# Designing a minibinder for a deazaflavin-dependent oxidoreductase

The target is a nitroreductase family deazaflavin-dependent oxidoreductase from Actinomycetes.

Target sequence: MTTDATTGERQSRNASIMSELRANGGRLGSGQVLVIVTTVGVRTGREFETPMCVREDGDDLIVAASAGGQPRHPQWYPNLVAHPEVGVEYLGESFRATAATVTNGPDRDRLFHLLSEEITGLYGYQDRCRNDRQIPLVRLTRAAG

Starting binder sequence: MIEIYQRIPGEGLVVLRARVFDPERGETVLLTVAVDAGATPEEAEAFILRQLEAYVRARAARQ

Modelled complex:
């Protein structure tokens, strides 16, 4: 019918990806690592699990709200801004993390490039949405025990 | 040669299952990768080739 999916349909389509990650210690069959982030919906209070491309920066995880350069942020980003305490599943381990948007500056520039090695089109995506938004980068820091 | 035989769309990602010929070993490897849903075919193929190299190295290291 349409190419847009409701939240329930998106969770269903992501279930296949997440099942494979969970069965293989956080890896796809190629060895590629993804992170699963659990955010809380801004209006609904419901939890949403989203698989994401990821890179490490020290002990932290870095993800991008790239959405292929679409003019609006993916919904998980405003959810994460509103409720920065998130669940993380990475390399077969589950933990709580605090999410923070990376501020502009040399550190952001470095991290953007680092993520472009995983998200090959990332620079092109930013150019595509240059009149709409800056693609947020998000740092996930393990919550203190 | 890369043959993508399955595309499984998700939220913001597409899972691709591909048959990839490894010329160094003369064999075809089955790989599953995830790419950003906005990836062009060229970007997806470039990523798949990088994942082939990583896969082959990881397999060799386990011997």

Every structure and outcome here is computed rather than measured.

## V33L, D36Y and G38L

Problem: Binder D36 hydrogen-bonds to target S66, G68 and Y125, while binder V33 and G38 make only glancing contact. Should the V33L/D36Y/G38L mutant be considered a predicted downgrade from its parent sequence, the starting binder?

Solution: Yes, a large downgrade, with no reliable bound structure. Tyrosine may not fit where the short aspartate makes its bonds, but the other replacements could share the blame.

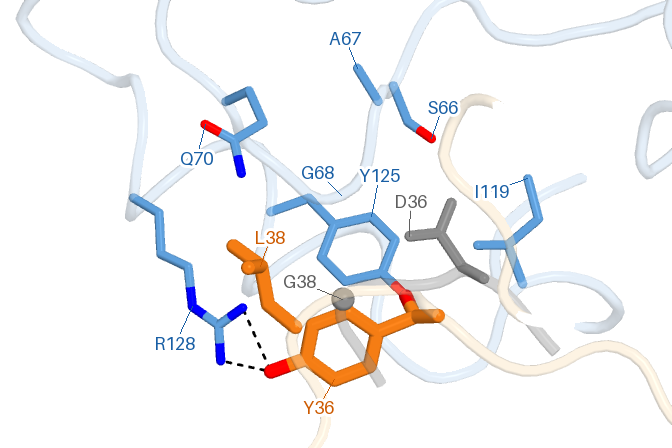
D36Y and G38L near target S66, G68 and Y125, with old side chains gray, new ones orange and target residues blue. Throughout, dashed lines are the polar contacts of just the one model drawn; only those that persist from model to model count as bonds in the text.

## R17Y, A34M and Y55Q

Problem: Binder R17 forms a salt bridge with target E20, A34 contacts target Q32 and L34, and Y55 grazes target G29 and S30. Does R17Y/A34M/Y55Q reduce predicted binding?

Solution: Yes, it reduces it sharply, and the binder cannot be placed with confidence. Losing the charge pair or crowding position 34 could each be responsible.

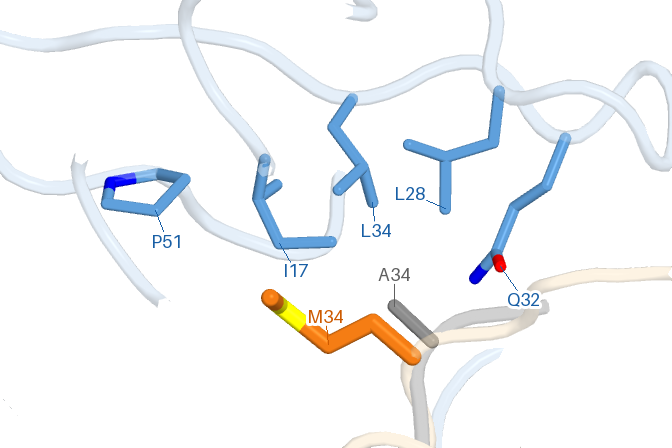
A34M near target L28, Q32 and L34.

## E43V and F47T

Problem: On the binder's helix, E43 rests against target T120, and F47 against target Q32 and E118. How is predicted binding affected by E43V/F47T?

Solution: It isn't, really, so the parent sequence stays. V43 still touches target T120, and T47 hydrogen-bonds to it, perhaps offsetting the loss of the ring.

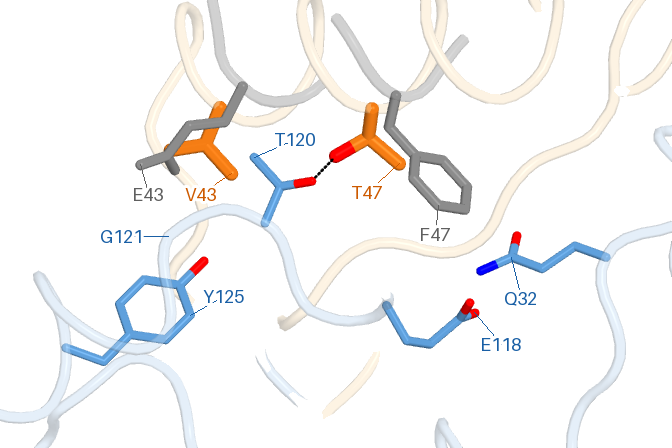
E43V and F47T near target Q32, E118 and T120.

## A34P and A39F

Problem: The backbones of binder A34, in strand 3, and A39, in the following loop, hydrogen-bond to target Q32 and Y125 respectively. Is the A34P/A39F mutant predicted to bind more strongly than the parent sequence?

Solution: No, it is predicted to be much weaker, and no dependable complex emerges. Proline lacks a backbone NH and may distort the strand, although A39F could also contribute.

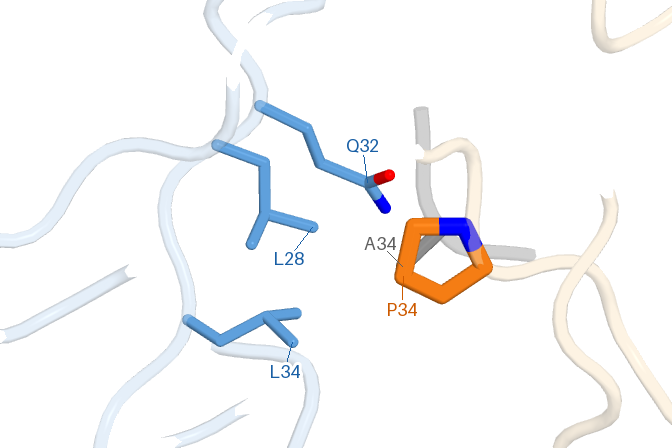
A34P beside target L28, Q32 and L34.

## F47E

Problem: Binder F47 lies against target Q32 and E118. Claim: the F47E mutant is a better predicted binder than the parent sequence. Agree or disagree?

Solution: Disagree; it is predicted to bind worse. E47 hydrogen-bonds to target T120 but brings a negative charge close to target E118. The repulsion and lost packing probably outweigh that bond.

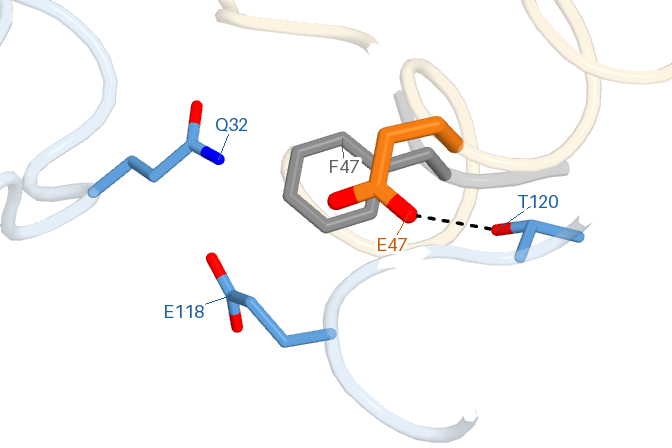
F47E beside target Q32, E118 and T120.

## P9E and L13I

Problem: Binder P9, in strand 1, brushes target R13, and L13, in strand 2, meets target P51. We would like to know whether P9E/L13I is a predicted downgrade from the parent sequence.

Solution: No, an upgrade, and both replacements enter the parent sequence. The E9 backbone hydrogen-bonds to target R13, and I13 reaches target I17 as well as P51. Either the new bond or the wider hydrophobic contact may explain the gain.

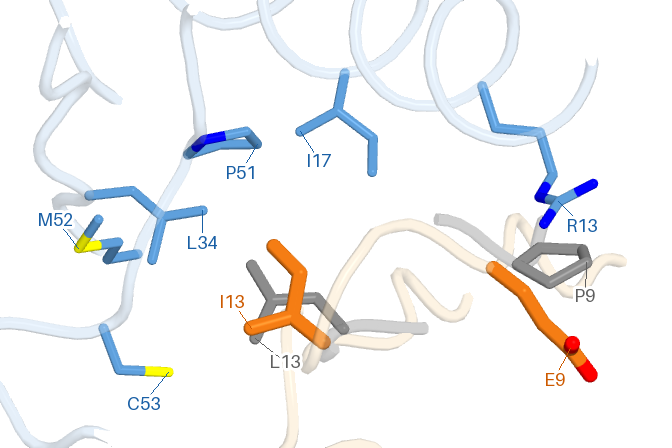
P9E and L13I near target R13, I17 and P51.

## G38N and Q51L

Problem: Binder loop residue G38 skims target G68, Y125 and R128, and helix residue Q51 skims target S30 and Q32. Does G38N/Q51L reduce modelled binding?

Solution: Yes, it reduces it. N38 settles against target G68 and L51 against target Q32, but binder T32 loses contact with target L28, and R50 loses its bond to target T120. These losses may outweigh the added packing.

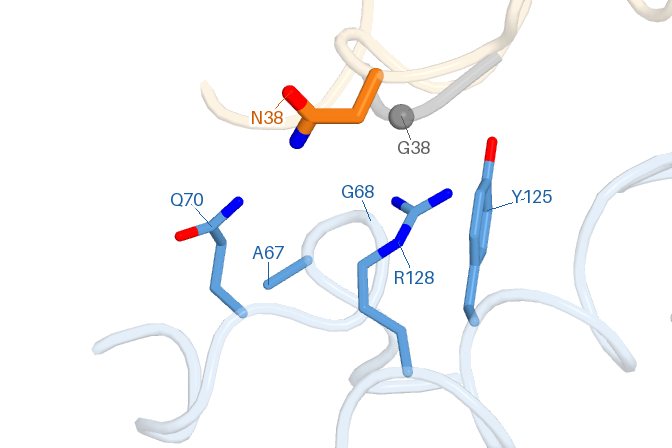
G38N near target G68, Y125 and R128.

## A34N

Problem: Binder A34 sits against target L34, with its backbone bonded to target Q32. How is predicted binding affected by A34N?

Solution: Very negatively, leaving no trustworthy bound arrangement. This single replacement isolates position 34. As the methionine and proline mutants fare similarly, the site probably needs a small residue with an ordinary backbone.

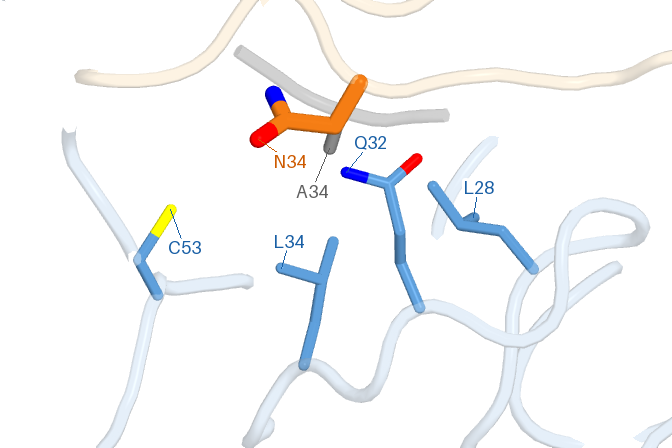
A34N among target L28, Q32, L34 and C53.

## F47M

Problem: The ring of binder F47 touches target Q32 and E118. Is the F47M mutant a stronger predicted binder than the parent sequence?

Solution: No, far weaker in the prediction. Of those two contacts, M47 keeps only target E118. Binder E43 and R50 lose their interactions with target T120, and R50 nears the like-charged target R55. The helix may sit less well, though the neutral E43V/F47T mutant shows that a ring is not always required.

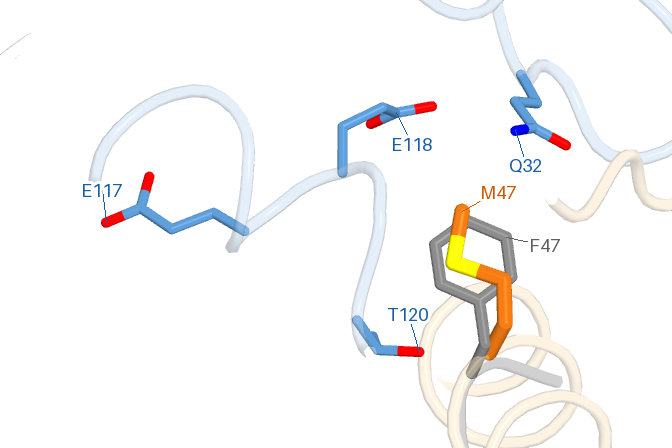
F47M near target Q32, E118 and T120.

## G38A

Problem: Binder G38 only just reaches target G68, Y125 and R128. Claim: the G38A mutant is a better predicted binder than the parent sequence. Agree or disagree?

Solution: Agree, it is predicted to bind better, and G38A is carried forward. A38 nestles against target G68 and Y125, although binder D36 loses its bond to the target G68 backbone. A methyl group probably fills a small gap, and may also steady the loop.

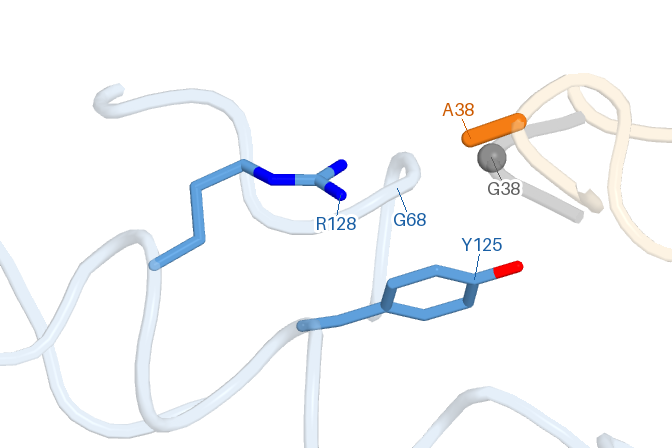
G38A beside target G68, Y125 and R128.

## E9I, A38H and F47H

Problem: Binder E9 now grazes target R13 and I17, A38 touches target G68 and Y125, and F47 touches target Q32 and E118. Should E9I/A38H/F47H count as a predicted downgrade from the parent sequence?

Solution: Yes, a large downgrade. I9 makes little contact, while H38 hydrogen-bonds to target Q70 and H47 to target Q32 and T120. These bonds may be poor substitutes for the original nonpolar side chains' packing, but no replacement can be singled out.

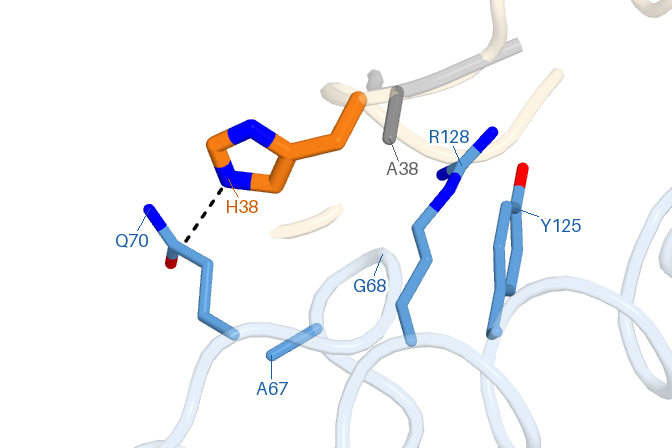
A38H near target A67, G68 and Q70.

## A37E and Y55F

Problem: Binder loop residue A37 has no lasting target contact, and helix residue Y55 brushes target G29 and S30. Does A37E/Y55F reduce predicted binding?

Solution: No, predicted binding holds, and the parent sequence is unchanged. E37 finds no stable partner and F55 keeps the same light contacts, suggesting that the tyrosine hydroxyl adds little here.

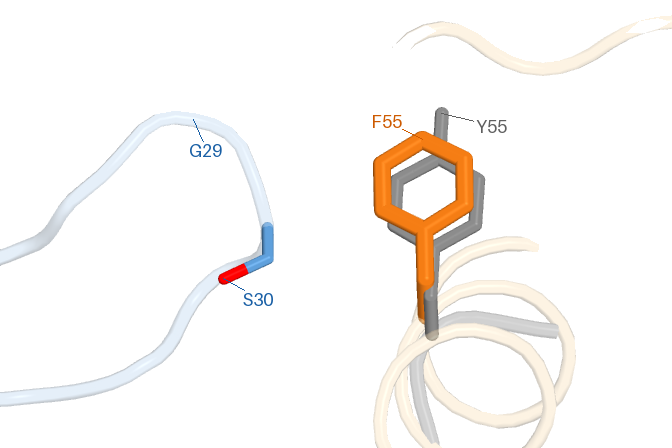
Y55F beside target G29 and S30.

## D36Y and Y55N

Problem: Binder D36 hydrogen-bonds to target S66 and leans on target Y125, while Y55 lightly touches target G29 and S30. How is modelled binding affected by D36Y/Y55N?

Solution: Very negatively, with no convincing placement on the target. Both mutants containing D36Y end this way, which suggests that a bulky ring cannot stand in for aspartate, though neither tests it alone.

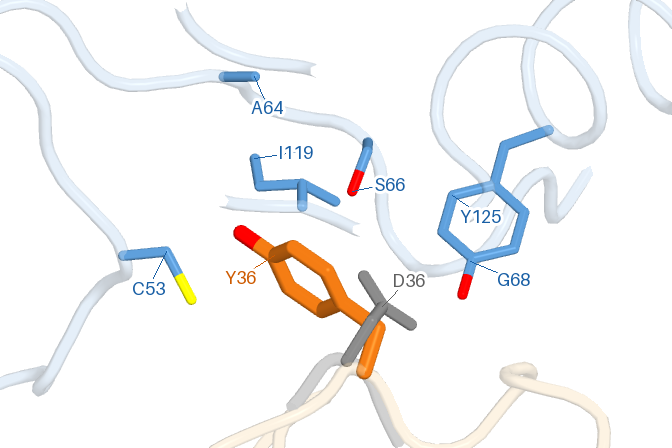
D36Y among target S66, G68, I119 and Y125.

## I13L, F21R and E43H

Problem: Binder I13 contacts target I17 and P51, E43 contacts target T120, and F21 has no consistent target partner. Is the I13L/F21R/E43H mutant a stronger predicted binder than the parent sequence?

Solution: No, it is predicted to be weaker. H43 retains target T120 and R21 stays unengaged, but L13 no longer reaches target I17. Isoleucine's branching may suit this patch better, though the other replacements cloud the comparison.

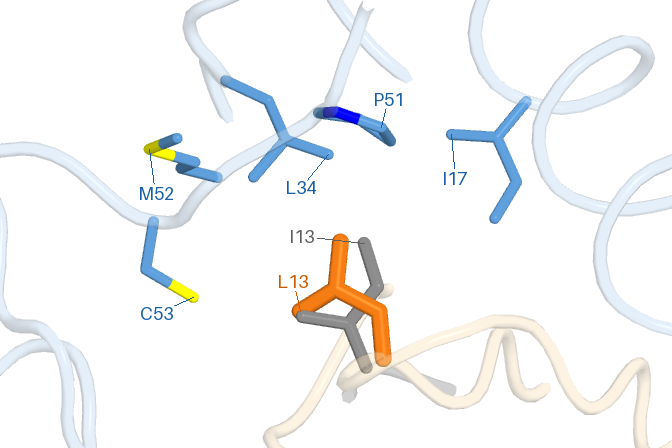
I13L near target I17 and P51.

## R17K and L31F

Problem: Binder R17, in strand 2, pairs with target E20, and L31, in strand 3, rests on target S30. Claim: R17K/L31F is a better predicted binder than the parent sequence. Agree or disagree?

Solution: Disagree; it is predicted to bind far worse. K17 keeps the salt bridge and F31 still meets target S30, so the contacts do not explain the drop.

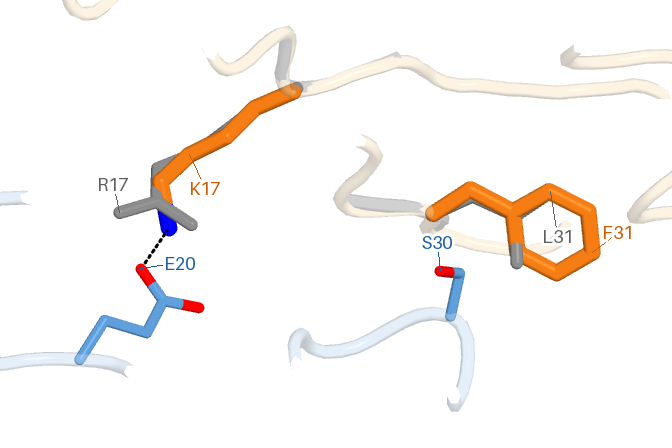
R17K and L31F with target E20 and S30.

## A44E and R59A

Problem: Binder helix residues A44 and R59 make no persistent contact with the target. Is A44E/R59A a predicted downgrade from the parent sequence?

Solution: Yes, a downgrade. Neither new residue engages the target, and binder E11 loses its packing against target R10. The contacts at the replaced sites offer no explanation.

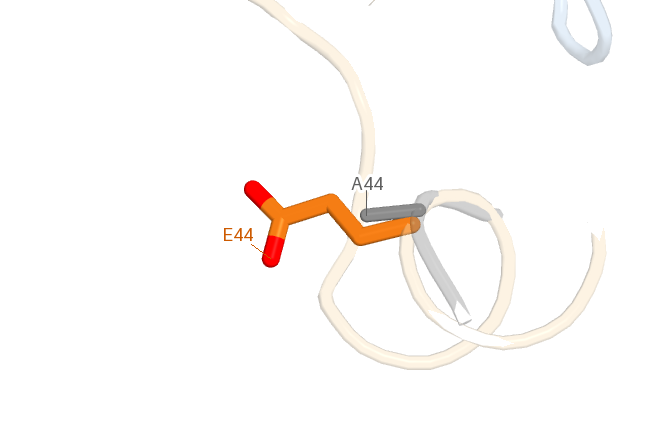
A44E, with no target residue close enough to draw.

## V14T, A37E and P41R

Problem: Binder V14 in strand 2, A37 in the loop and P41 in the helix all lack stable target contacts. Does V14T/A37E/P41R reduce predicted binding?

Solution: No, it increases it, and all three replacements are kept. E37 forms a salt bridge with target R10, binder I8 gains packing against target R13 and I17, and T14 and R41 remain unengaged. The bridge may help, but it is absent from the A37E/Y55F mutant, so A37E cannot take sole credit.

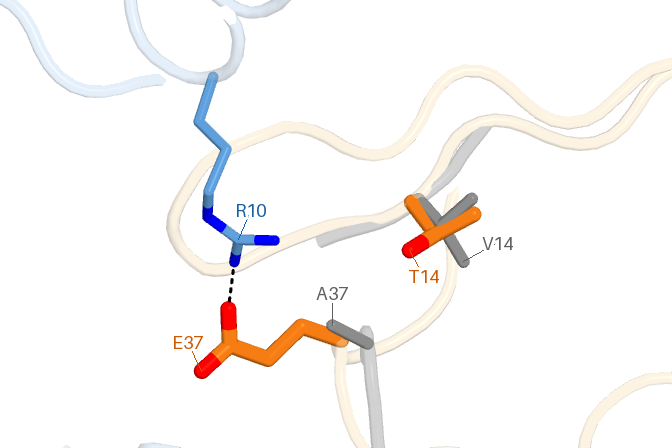
A37E and V14T, shown with target R10.

## What this target wants from a binder

The best design carries P9E, L13I, V14T, A37E, G38A and P41R. It is predicted to bind far better than the starting binder, through a confidently modelled interface.

Final binder sequence: MIEIYQRIEGEGITVLRARVFDPERGETVLLTVAVDEAATREEAEAFILRQLEAYVRARAARQ

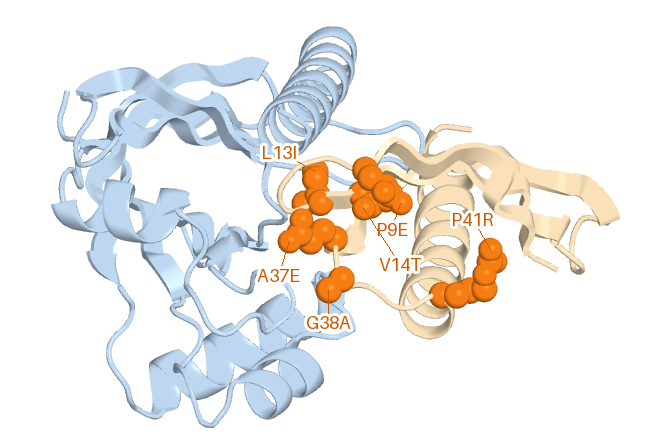
The final complex, with the target pale blue, the binder pale orange and side chains that differ from the start as orange spheres.

The predictions favor a third strand anchored by backbone hydrogen bonds from binder T32 and A34 to target S30 and Q32. Position 34 does best as a small alanine, and position 36 as aspartate, bonding to target S66 and G68. In the following loop, alanine at 38 fits against target G68 and Y125, and glutamate at 37 can pair with target R10.

On the first two strands, the predictions favor hydrophobic I8, I13 and V15 around target I17, with R17 facing target E20. On the helix, they favor keeping F47 against target Q32 and E118, and R50 bonded to target E117 and T120.

They argue against asparagine at binder position 34 and glutamate or methionine at 47. With less certainty, because the replacements come in groups, they also disfavor proline or methionine at 34, tyrosine at 36, residues larger than alanine at 38, and the seemingly conservative pair R17K/L31F.